The starting design is a nanobody, a single small antibody domain of 118 residues, and the target is fibrinogen-like protein 1 from *Drosophila bipectinata*, possibly just one domain of it. All three of the nanobody's binding loops (CDR1, CDR2 and CDR3) face the target, and a patch of framework beside them joins in. Every structure and every binding outcome described here is a model's prediction, not a laboratory result. Residues are numbered sequentially along each chain, not by an antibody scheme.

Target: MQLPGSDPLKVVCLSDSELGSGWLMIYRKHYNSPKLNRTYEDFDSGFGDLGTDSIPYYFIGLNRLHILTSGMAHEVILTTFPLGRRRCEHFVIGDRREGFKVKSIANCTGDDIWLSPKQGSKFSTFDQDEDGVPGRNLVKEEGFGWWFDPDMSRISHESDHIGVFIRRTG

Starting binder: QVQLVESGGGLVQAGGSLRLSCAASGSTFTILYYGWYRQAPGKQRDFLAVINLDGGTRYADSVKGRFTISRDNAKNTAYLQMNSLKVEDTAVYYCAALGDYLNDEIYWGQGTQVTVSS

At the centre of the modelled interface is the target's Phe81. The binder's Val50 (CDR2) and its Ala96, Leu98 and Ile106 (all CDR3) rest against it, as does Tyr33 (CDR1), which also hydrogen-bonds to the target's His30 and to the backbone of its Tyr31. The binder's Tyr37 and Phe47, from the framework, cover the target's Pro82. Charge pairs flank this greasy middle: the binder's Arg58 with the target's Asp160, and the binder's Asp104 with the target's Arg28. Each round below mutates the running best, which at first is this starting design.

The first round tries L98P, in CDR3. L98P is predicted to weaken binding. In the running best, Leu98 lies against the target's Phe81 and His161. The model places the proline variant too uncertainly for its contacts to be read. A likely reason is that proline, smaller and more rigid than leucine, fills this greasy spot less well. The running best is unchanged.

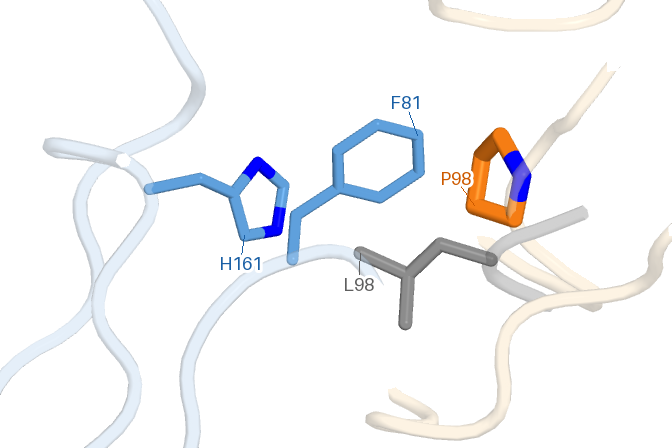
L98P in close-up, with the old side chain in gray, the new one in orange and the target's Phe81 and His161 in blue. Only one of the repeated predictions is pictured each time, with dashes for its possible hydrogen bonds; the text follows the consensus of the predictions, so the two can differ.

The next round combines L32F + L53V + E105Y, one mutation in each CDR. Introducing them into the binder decreases its predicted affinity for the target. Before the change, Leu32 only grazes the target's His30, Leu53 rests on its Ile55, and Glu105 sits at the edge of its Arg85. No reliable pose shows what replaces these contacts. One plausible cost is that valine is shorter than leucine and reaches Ile55 less well, but the three mutations can't be separated. None is kept.

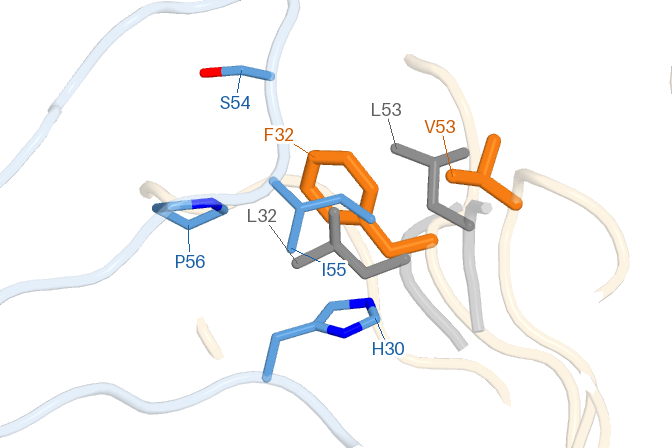
L32F and L53V in close-up, with the target's His30, Ser54, Ile55 and Pro56.

G35Y + V50Y puts two tyrosines near the centre, one in CDR1 and one in CDR2. For this variant, we'd expect binding to be weaker than the running best's. Gly35 has only slight contact with the target's Phe81, while Val50 rests squarely on it. The variant's own contacts are too uncertain to describe. Both replacements are much larger than the originals, so crowding around Phe81 is a reasonable inference, though the pair doesn't show which tyrosine matters more. The running best stays as it was.

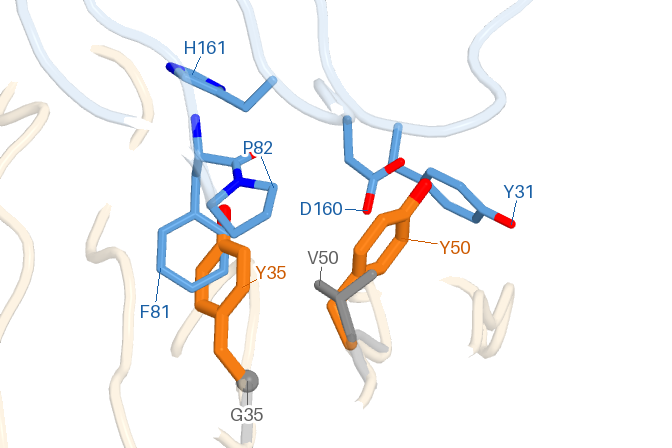
G35Y and V50Y laid onto the earlier design's pose, with the target's Tyr31, Phe81, Pro82, Asp160 and His161.

Now come D54N + Y101R + E105D, the first in CDR2 and the others in CDR3. Under this variant, interaction with the target is predicted to be disfavoured. Asp54 and Glu105 each make only marginal contact, with the target's Ile55 and Arg85 respectively. Tyr101 does more: its side chain hydrogen-bonds to the backbone of the target's Thr52 and lies against Thr52 and Pro56, while its own backbone hydrogen-bonds to Arg28. Y101R brings a positive charge close to that positive Arg28, which may hurt. The new contacts can't be read with confidence, and the running best carries on without these mutations.

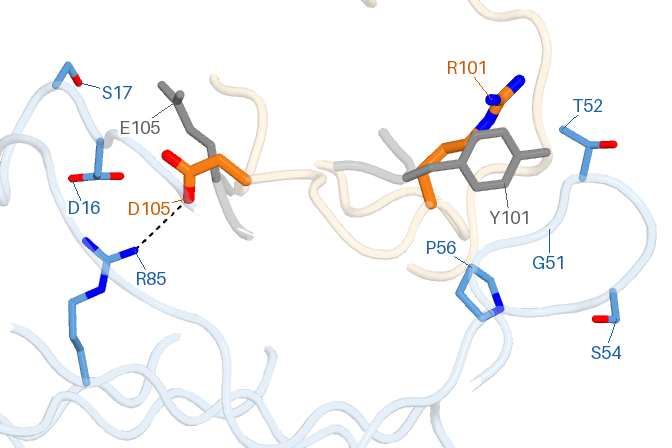
Y101R and E105D in close-up, with the target's Asp16, Ser17, Gly51, Thr52, Ser54, Pro56 and Arg85.

T57S + I106L makes two conservative swaps, in CDR2 and CDR3. Introduced into this binder, the pair is a predicted improvement for binding. Leu106 still rests on the target's Phe81, as Ile106 did, whereas Ser57 loses the backbone hydrogen bond that Thr57 made to Tyr31. Elsewhere, the binder's Leu32 now reaches Ile55, Tyr33 reaches Asp160 and Asp54 reaches Tyr31. In exchange, Tyr33 gives up its hydrogen bond to His30, and Tyr37 and Tyr101 lose their packing on Pro82 and Pro56. This mixed ledger doesn't clearly explain the gain, nor say which mutation brings it. Both become part of the running best.

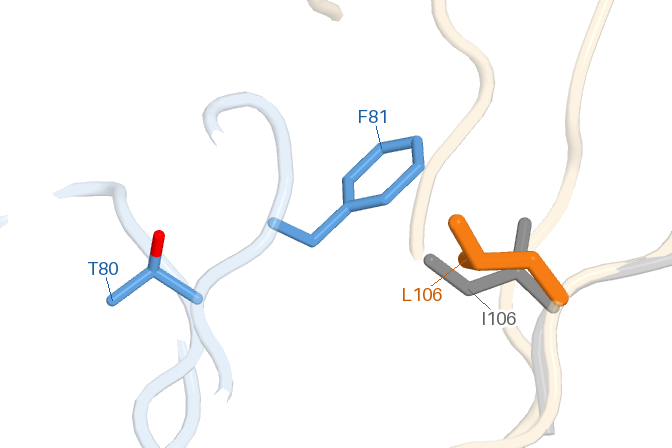
I106L in close-up, with the target's Thr80 and Phe81.

L32T + D54E + L98K spans all three CDRs. It is predicted to weaken binding greatly. Leu32 now lies against the target's Tyr31 and Ile55, Asp54 against Tyr31, and Leu98 still against Phe81 and His161. No trustworthy pose emerges for the variant. The lysine puts a charge where leucine offered a greasy surface to Phe81, a likely cost, although the other two mutations may contribute. All three are dropped.

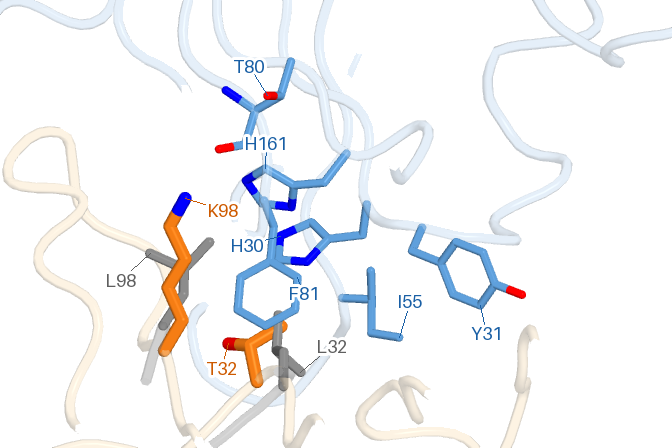
L32T and L98K in close-up, with the target's His30, Tyr31, Ile55, Thr80, Phe81 and His161.

L102R, in CDR3, is tried alone. Introducing it into the binder sharply decreases its predicted affinity for the target. Leu102 nestles against the target's Leu14, Met25 and Pro56, and its backbone hydrogen-bonds to Arg28. Arginine trades that greasy side chain for a charged one, so lost hydrophobic packing is a fair inference in this version of the binder. The model gives no dependable picture of where the arginine goes. Leu102 stays in the running best.

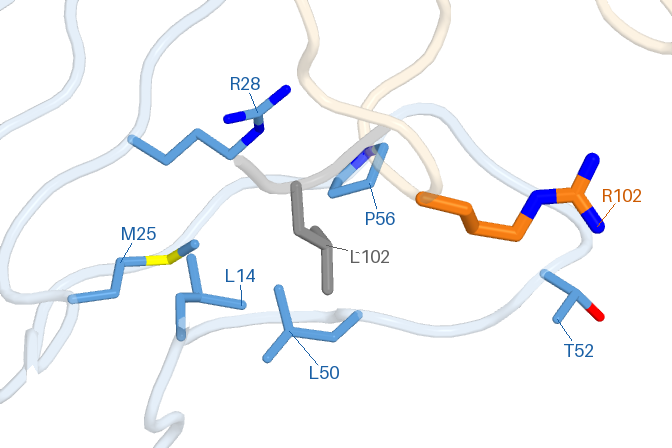
L102R laid onto the earlier design's pose, with the target's Leu14, Met25, Arg28, Leu50, Thr52 and Pro56.

L32M + L98F + D100N changes one CDR1 residue and two in CDR3. For this variant, we'd expect binding to be much weaker than the running best's. Leu32 and Leu98 hold the contacts already described, and Asp100 sits only at the fringe of the target's Arg28 and Pro56. The variant's contacts are unresolved. Phenylalanine is bulkier than leucine and may fit poorly against Phe81 and His161, but this trio can't isolate that effect. The running best is untouched.

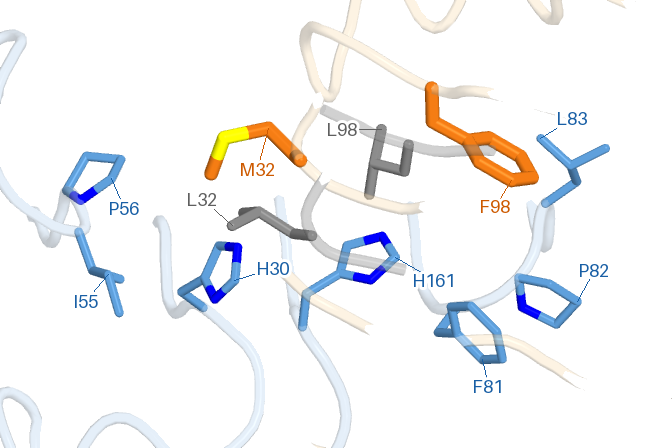
L32M and L98F in close-up, with the target's His30, Ile55, Pro56, Phe81, Pro82, Leu83 and His161.

Y101N returns to a CDR3 position seen earlier, this time alone. Under this variant, interaction with the target is predicted to be favoured. In the running best, Tyr101's remaining contact is the hydrogen bond from its backbone to the target's Arg28, and Asn101 keeps it. The contacts therefore show that the large aromatic ring can go without an obvious loss, but not why binding should improve. Asn101 joins Ser57 and Leu106 in the running best.

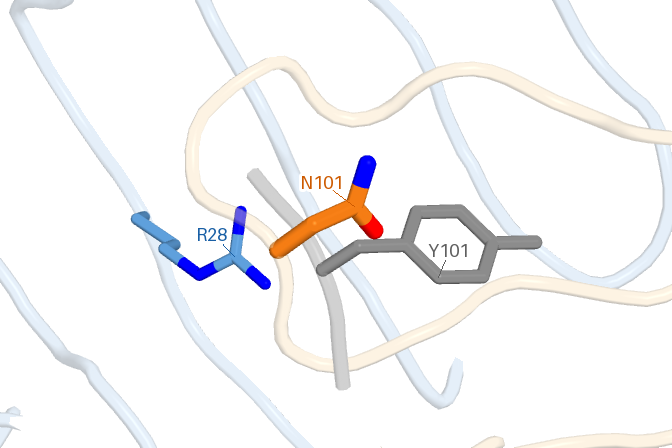
Y101N in close-up, with the target's Arg28.

Y33N + R58L + D104F alters one residue in each CDR. Introduced into this binder, the trio is a severe predicted setback for binding. Tyr33 spreads over the target's Tyr31, Phe81, Asp160 and His161, and hydrogen-bonds to the backbone of Tyr31 and Asp160; Asn33 merely skims Phe81, Leu83 and His161. Leu58 rests on Pro82 but cannot keep Arg58's salt bridge with Asp160. Phe104 gains broad packing, including on Arg28, Thr79 and His161, yet loses Asp104's salt bridge with Arg28. The whole pose shifts too. Losing both charge pairs at once is the likeliest cost, though the shares can't be divided. The running best keeps its original residues here.

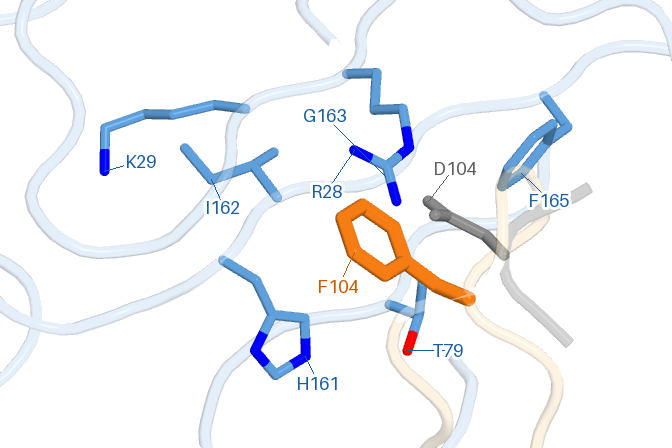
D104F in close-up, with the target's Arg28, Lys29, Thr79, His161, Ile162, Gly163 and Phe165.

Y33D + Y34D + L98Y rewrites two neighbouring CDR1 tyrosines and the CDR3 leucine. It is predicted to weaken binding severely. Tyr33 is a major contact residue, Tyr34 only brushes the target's Phe81, and Leu98 rests on Phe81 and His161. The variant's pose is too unsure to interpret. Aspartate has no aromatic ring to lay over Tyr31 and Phe81, so Y33D is a plausible source of trouble, but not a proven one. Nothing is carried forward.

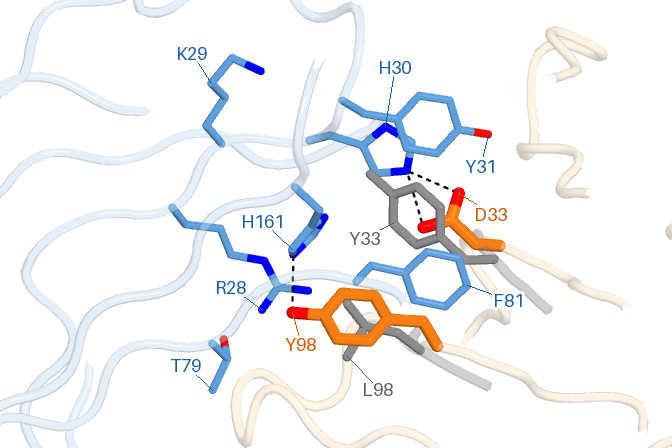
Y33D and L98Y in close-up, with the target's Arg28, Lys29, His30, Tyr31, Thr79, Phe81 and His161.

Y34F + L102R + L106I brings arginine back to position 102, now beside Asn101. Introducing these mutations into the binder increases its predicted affinity for the target. Leu102 had been resting on the target's Val12, Leu50 and Pro56. Arg102 instead hydrogen-bonds through its side chain to the backbone of Gly51 and Thr52, lies against Ile55, and makes a backbone hydrogen bond to Arg28. Phe34 still just grazes Phe81, while Ile106 touches Thr79 and Gly84 as well as Phe81. Against this, Tyr33 loses its hydrogen bond to Asp160's backbone, and Arg58 its contacts with Glu158. Arginine's new polar contacts may repay the lost greasy ones, but the three mutations arrive together and the credit stays shared. All three enter the running best, which restores the original isoleucine at 106.

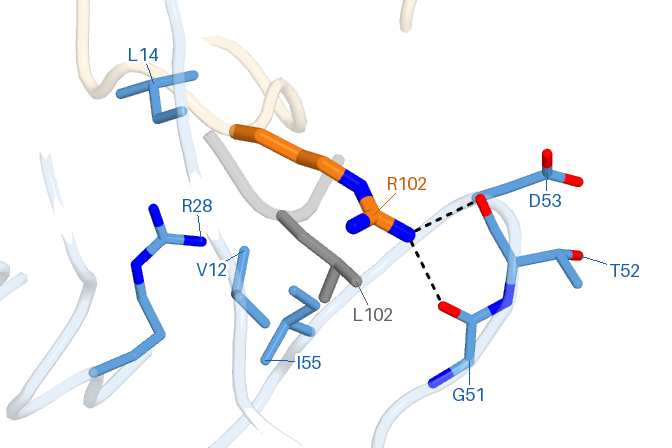
L102R in close-up, with the target's Val12, Leu14, Arg28, Gly51, Thr52, Asp53 and Ile55.

Y33F + L53A trims a CDR1 side chain and a CDR2 one. For this variant, we'd expect binding to be weaker than the running best's. Phe33 still covers the target's Tyr31, Phe81 and His161, but without a hydroxyl it loses Tyr33's hydrogen bonds to His161 and to Tyr31's backbone. Ala53 has only a faint hold on Tyr31, where Leu53 lay firmly. Losing those hydrogen bonds is a sensible partial reason, with the shorter residue 53 a possible second. Other contacts shift as well: the binder's Leu98 and Ile106 gain Leu83, while Tyr37 loses its hydrogen bond to Pro82's backbone. Both mutations are rejected.

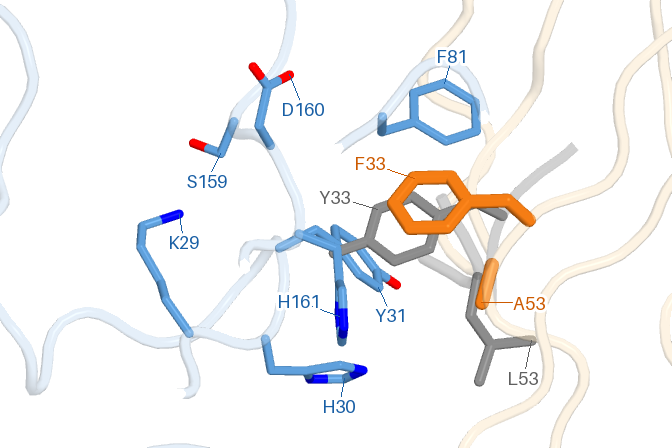
Y33F and L53A in close-up, with the target's Lys29, His30, Tyr31, Phe81, Ser159, Asp160 and His161.

A97M lengthens a CDR3 side chain. Under this variant, interaction with the target is predicted to be essentially unaffected. Ala97 only skirts the target's Phe81, and so does Met97, which fits the flat result: the extra length finds no new contact. The running best keeps alanine.

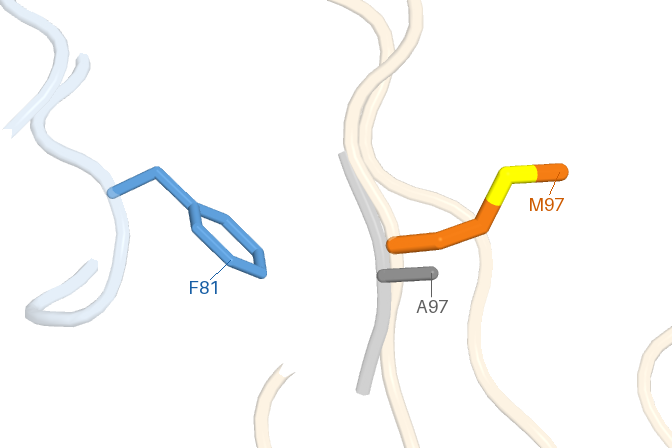
A97M in close-up, with the target's Phe81.

G35P revisits the CDR1 glycine on its own. Introduced into this binder, it is a large predicted setback for binding. Gly35 has little direct contact to lose, and Pro35 has no lasting contact at all. The damage appears elsewhere: the binder's Arg58 leaves Pro82, Ala96 leaves Phe81 and Asp104 leaves Thr79, with only a backbone hydrogen bond from Asp100 to Ile55 gained. Perhaps this tight spot has no room for a side chain, which would suit the earlier tyrosine result too. Gly35 remains.

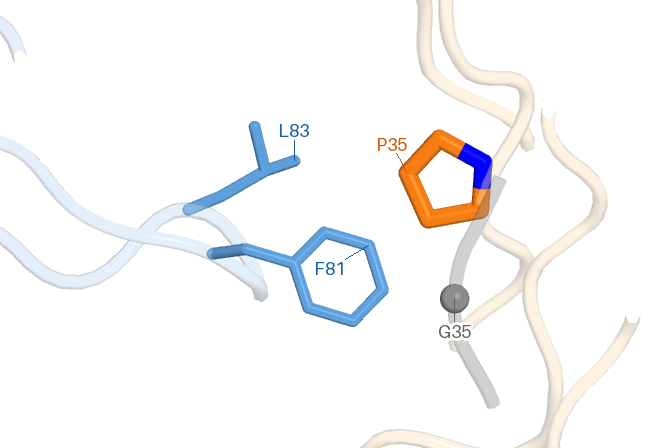
G35P in close-up, with the target's Phe81 and Leu83.

D54N + L98F pairs two mutations already met in other combinations. It is predicted to weaken binding markedly. Asp54 rests on the target's Tyr31 and Leu98 on Phe81 and His161, and the variant's replacement contacts can't be placed reliably. The bulk of phenylalanine at 98 is again a possible cause, with D54N not excluded. The running best stands.

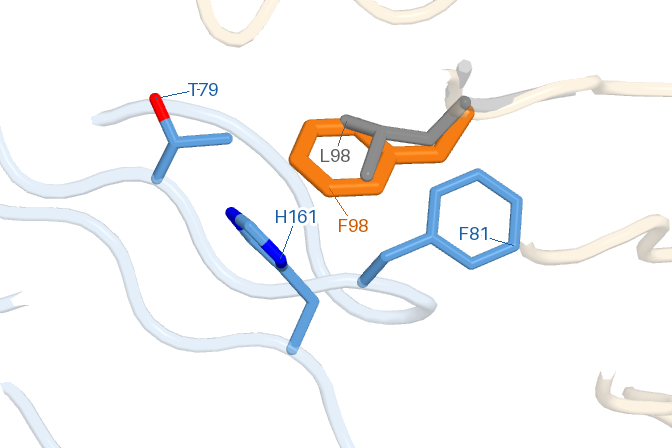
L98F laid onto the earlier design's pose, with the target's Thr79, Phe81 and His161.

The overall best is therefore the design that emerged from the Y34F + L102R + L106I round. It differs from the start by Y34F, T57S, Y101N and L102R, and is predicted to bind far better than the start, through an interface modelled with moderate confidence.

Best binder: QVQLVESGGGLVQAGGSLRLSCAASGSTFTILYFGWYRQAPGKQRDFLAVINLDGGSRYADSVKGRFTISRDNAKNTAYLQMNSLKVEDTAVYYCAALGDNRNDEIYWGQGTQVTVSS

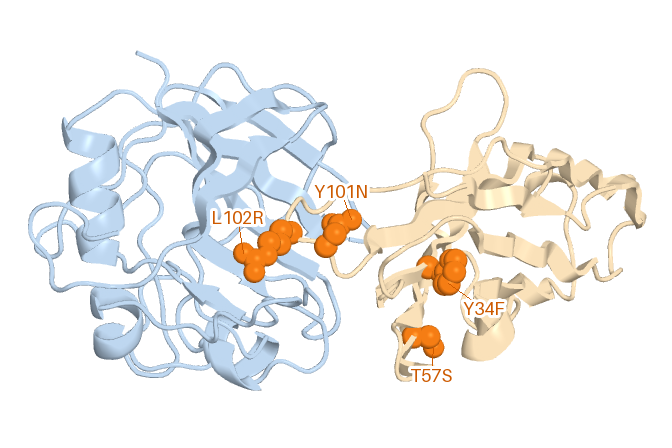
The whole final complex, with the target in pale blue, the binder in pale orange and the side chains that differ from the start as orange spheres.

What this target wants, as far as the predictions go, is a greasy centre with polar and charged contacts around it. At the centre, over Phe81 and His161, they favor leucine at binder position 98. Proline alone does worse there, and lysine, phenylalanine and tyrosine all appear in losing combinations. Position 106 accepts isoleucine or leucine, and Val50 also lies against Phe81. Tyrosine suits position 33, where it offers both a ring and hydrogen bonds; asparagine, aspartate and phenylalanine all fall in losing groups, so the case is consistent but not isolated. Position 35 is best left as glycine, since proline alone is costly and tyrosine fails in a pair.

Around the rim, keep the positive charge of Arg58 facing the target's Asp160 and the negative charge of Asp104 facing its Arg28; only one combined round tests them, and it fares badly. Leucine at 53 looks preferable to the shorter valine or alanine, with the same caution about combined mutations. Asparagine at 101 is the clearest single gain, even though the contacts don't explain it. Arginine at 102 depends on context: it is harmful alone beside Tyr101, but part of a winning group beside Asn101, where it reaches the backbone of the target's 51–52 loop. Position 97 gives little return for extra length. One feature of the best design still looks awkward: the binder's Glu105 sits near the target's Asp16, a like charge. Yet neither replacement tried there, tyrosine or aspartate, came in a winning group, so the predictions offer no remedy.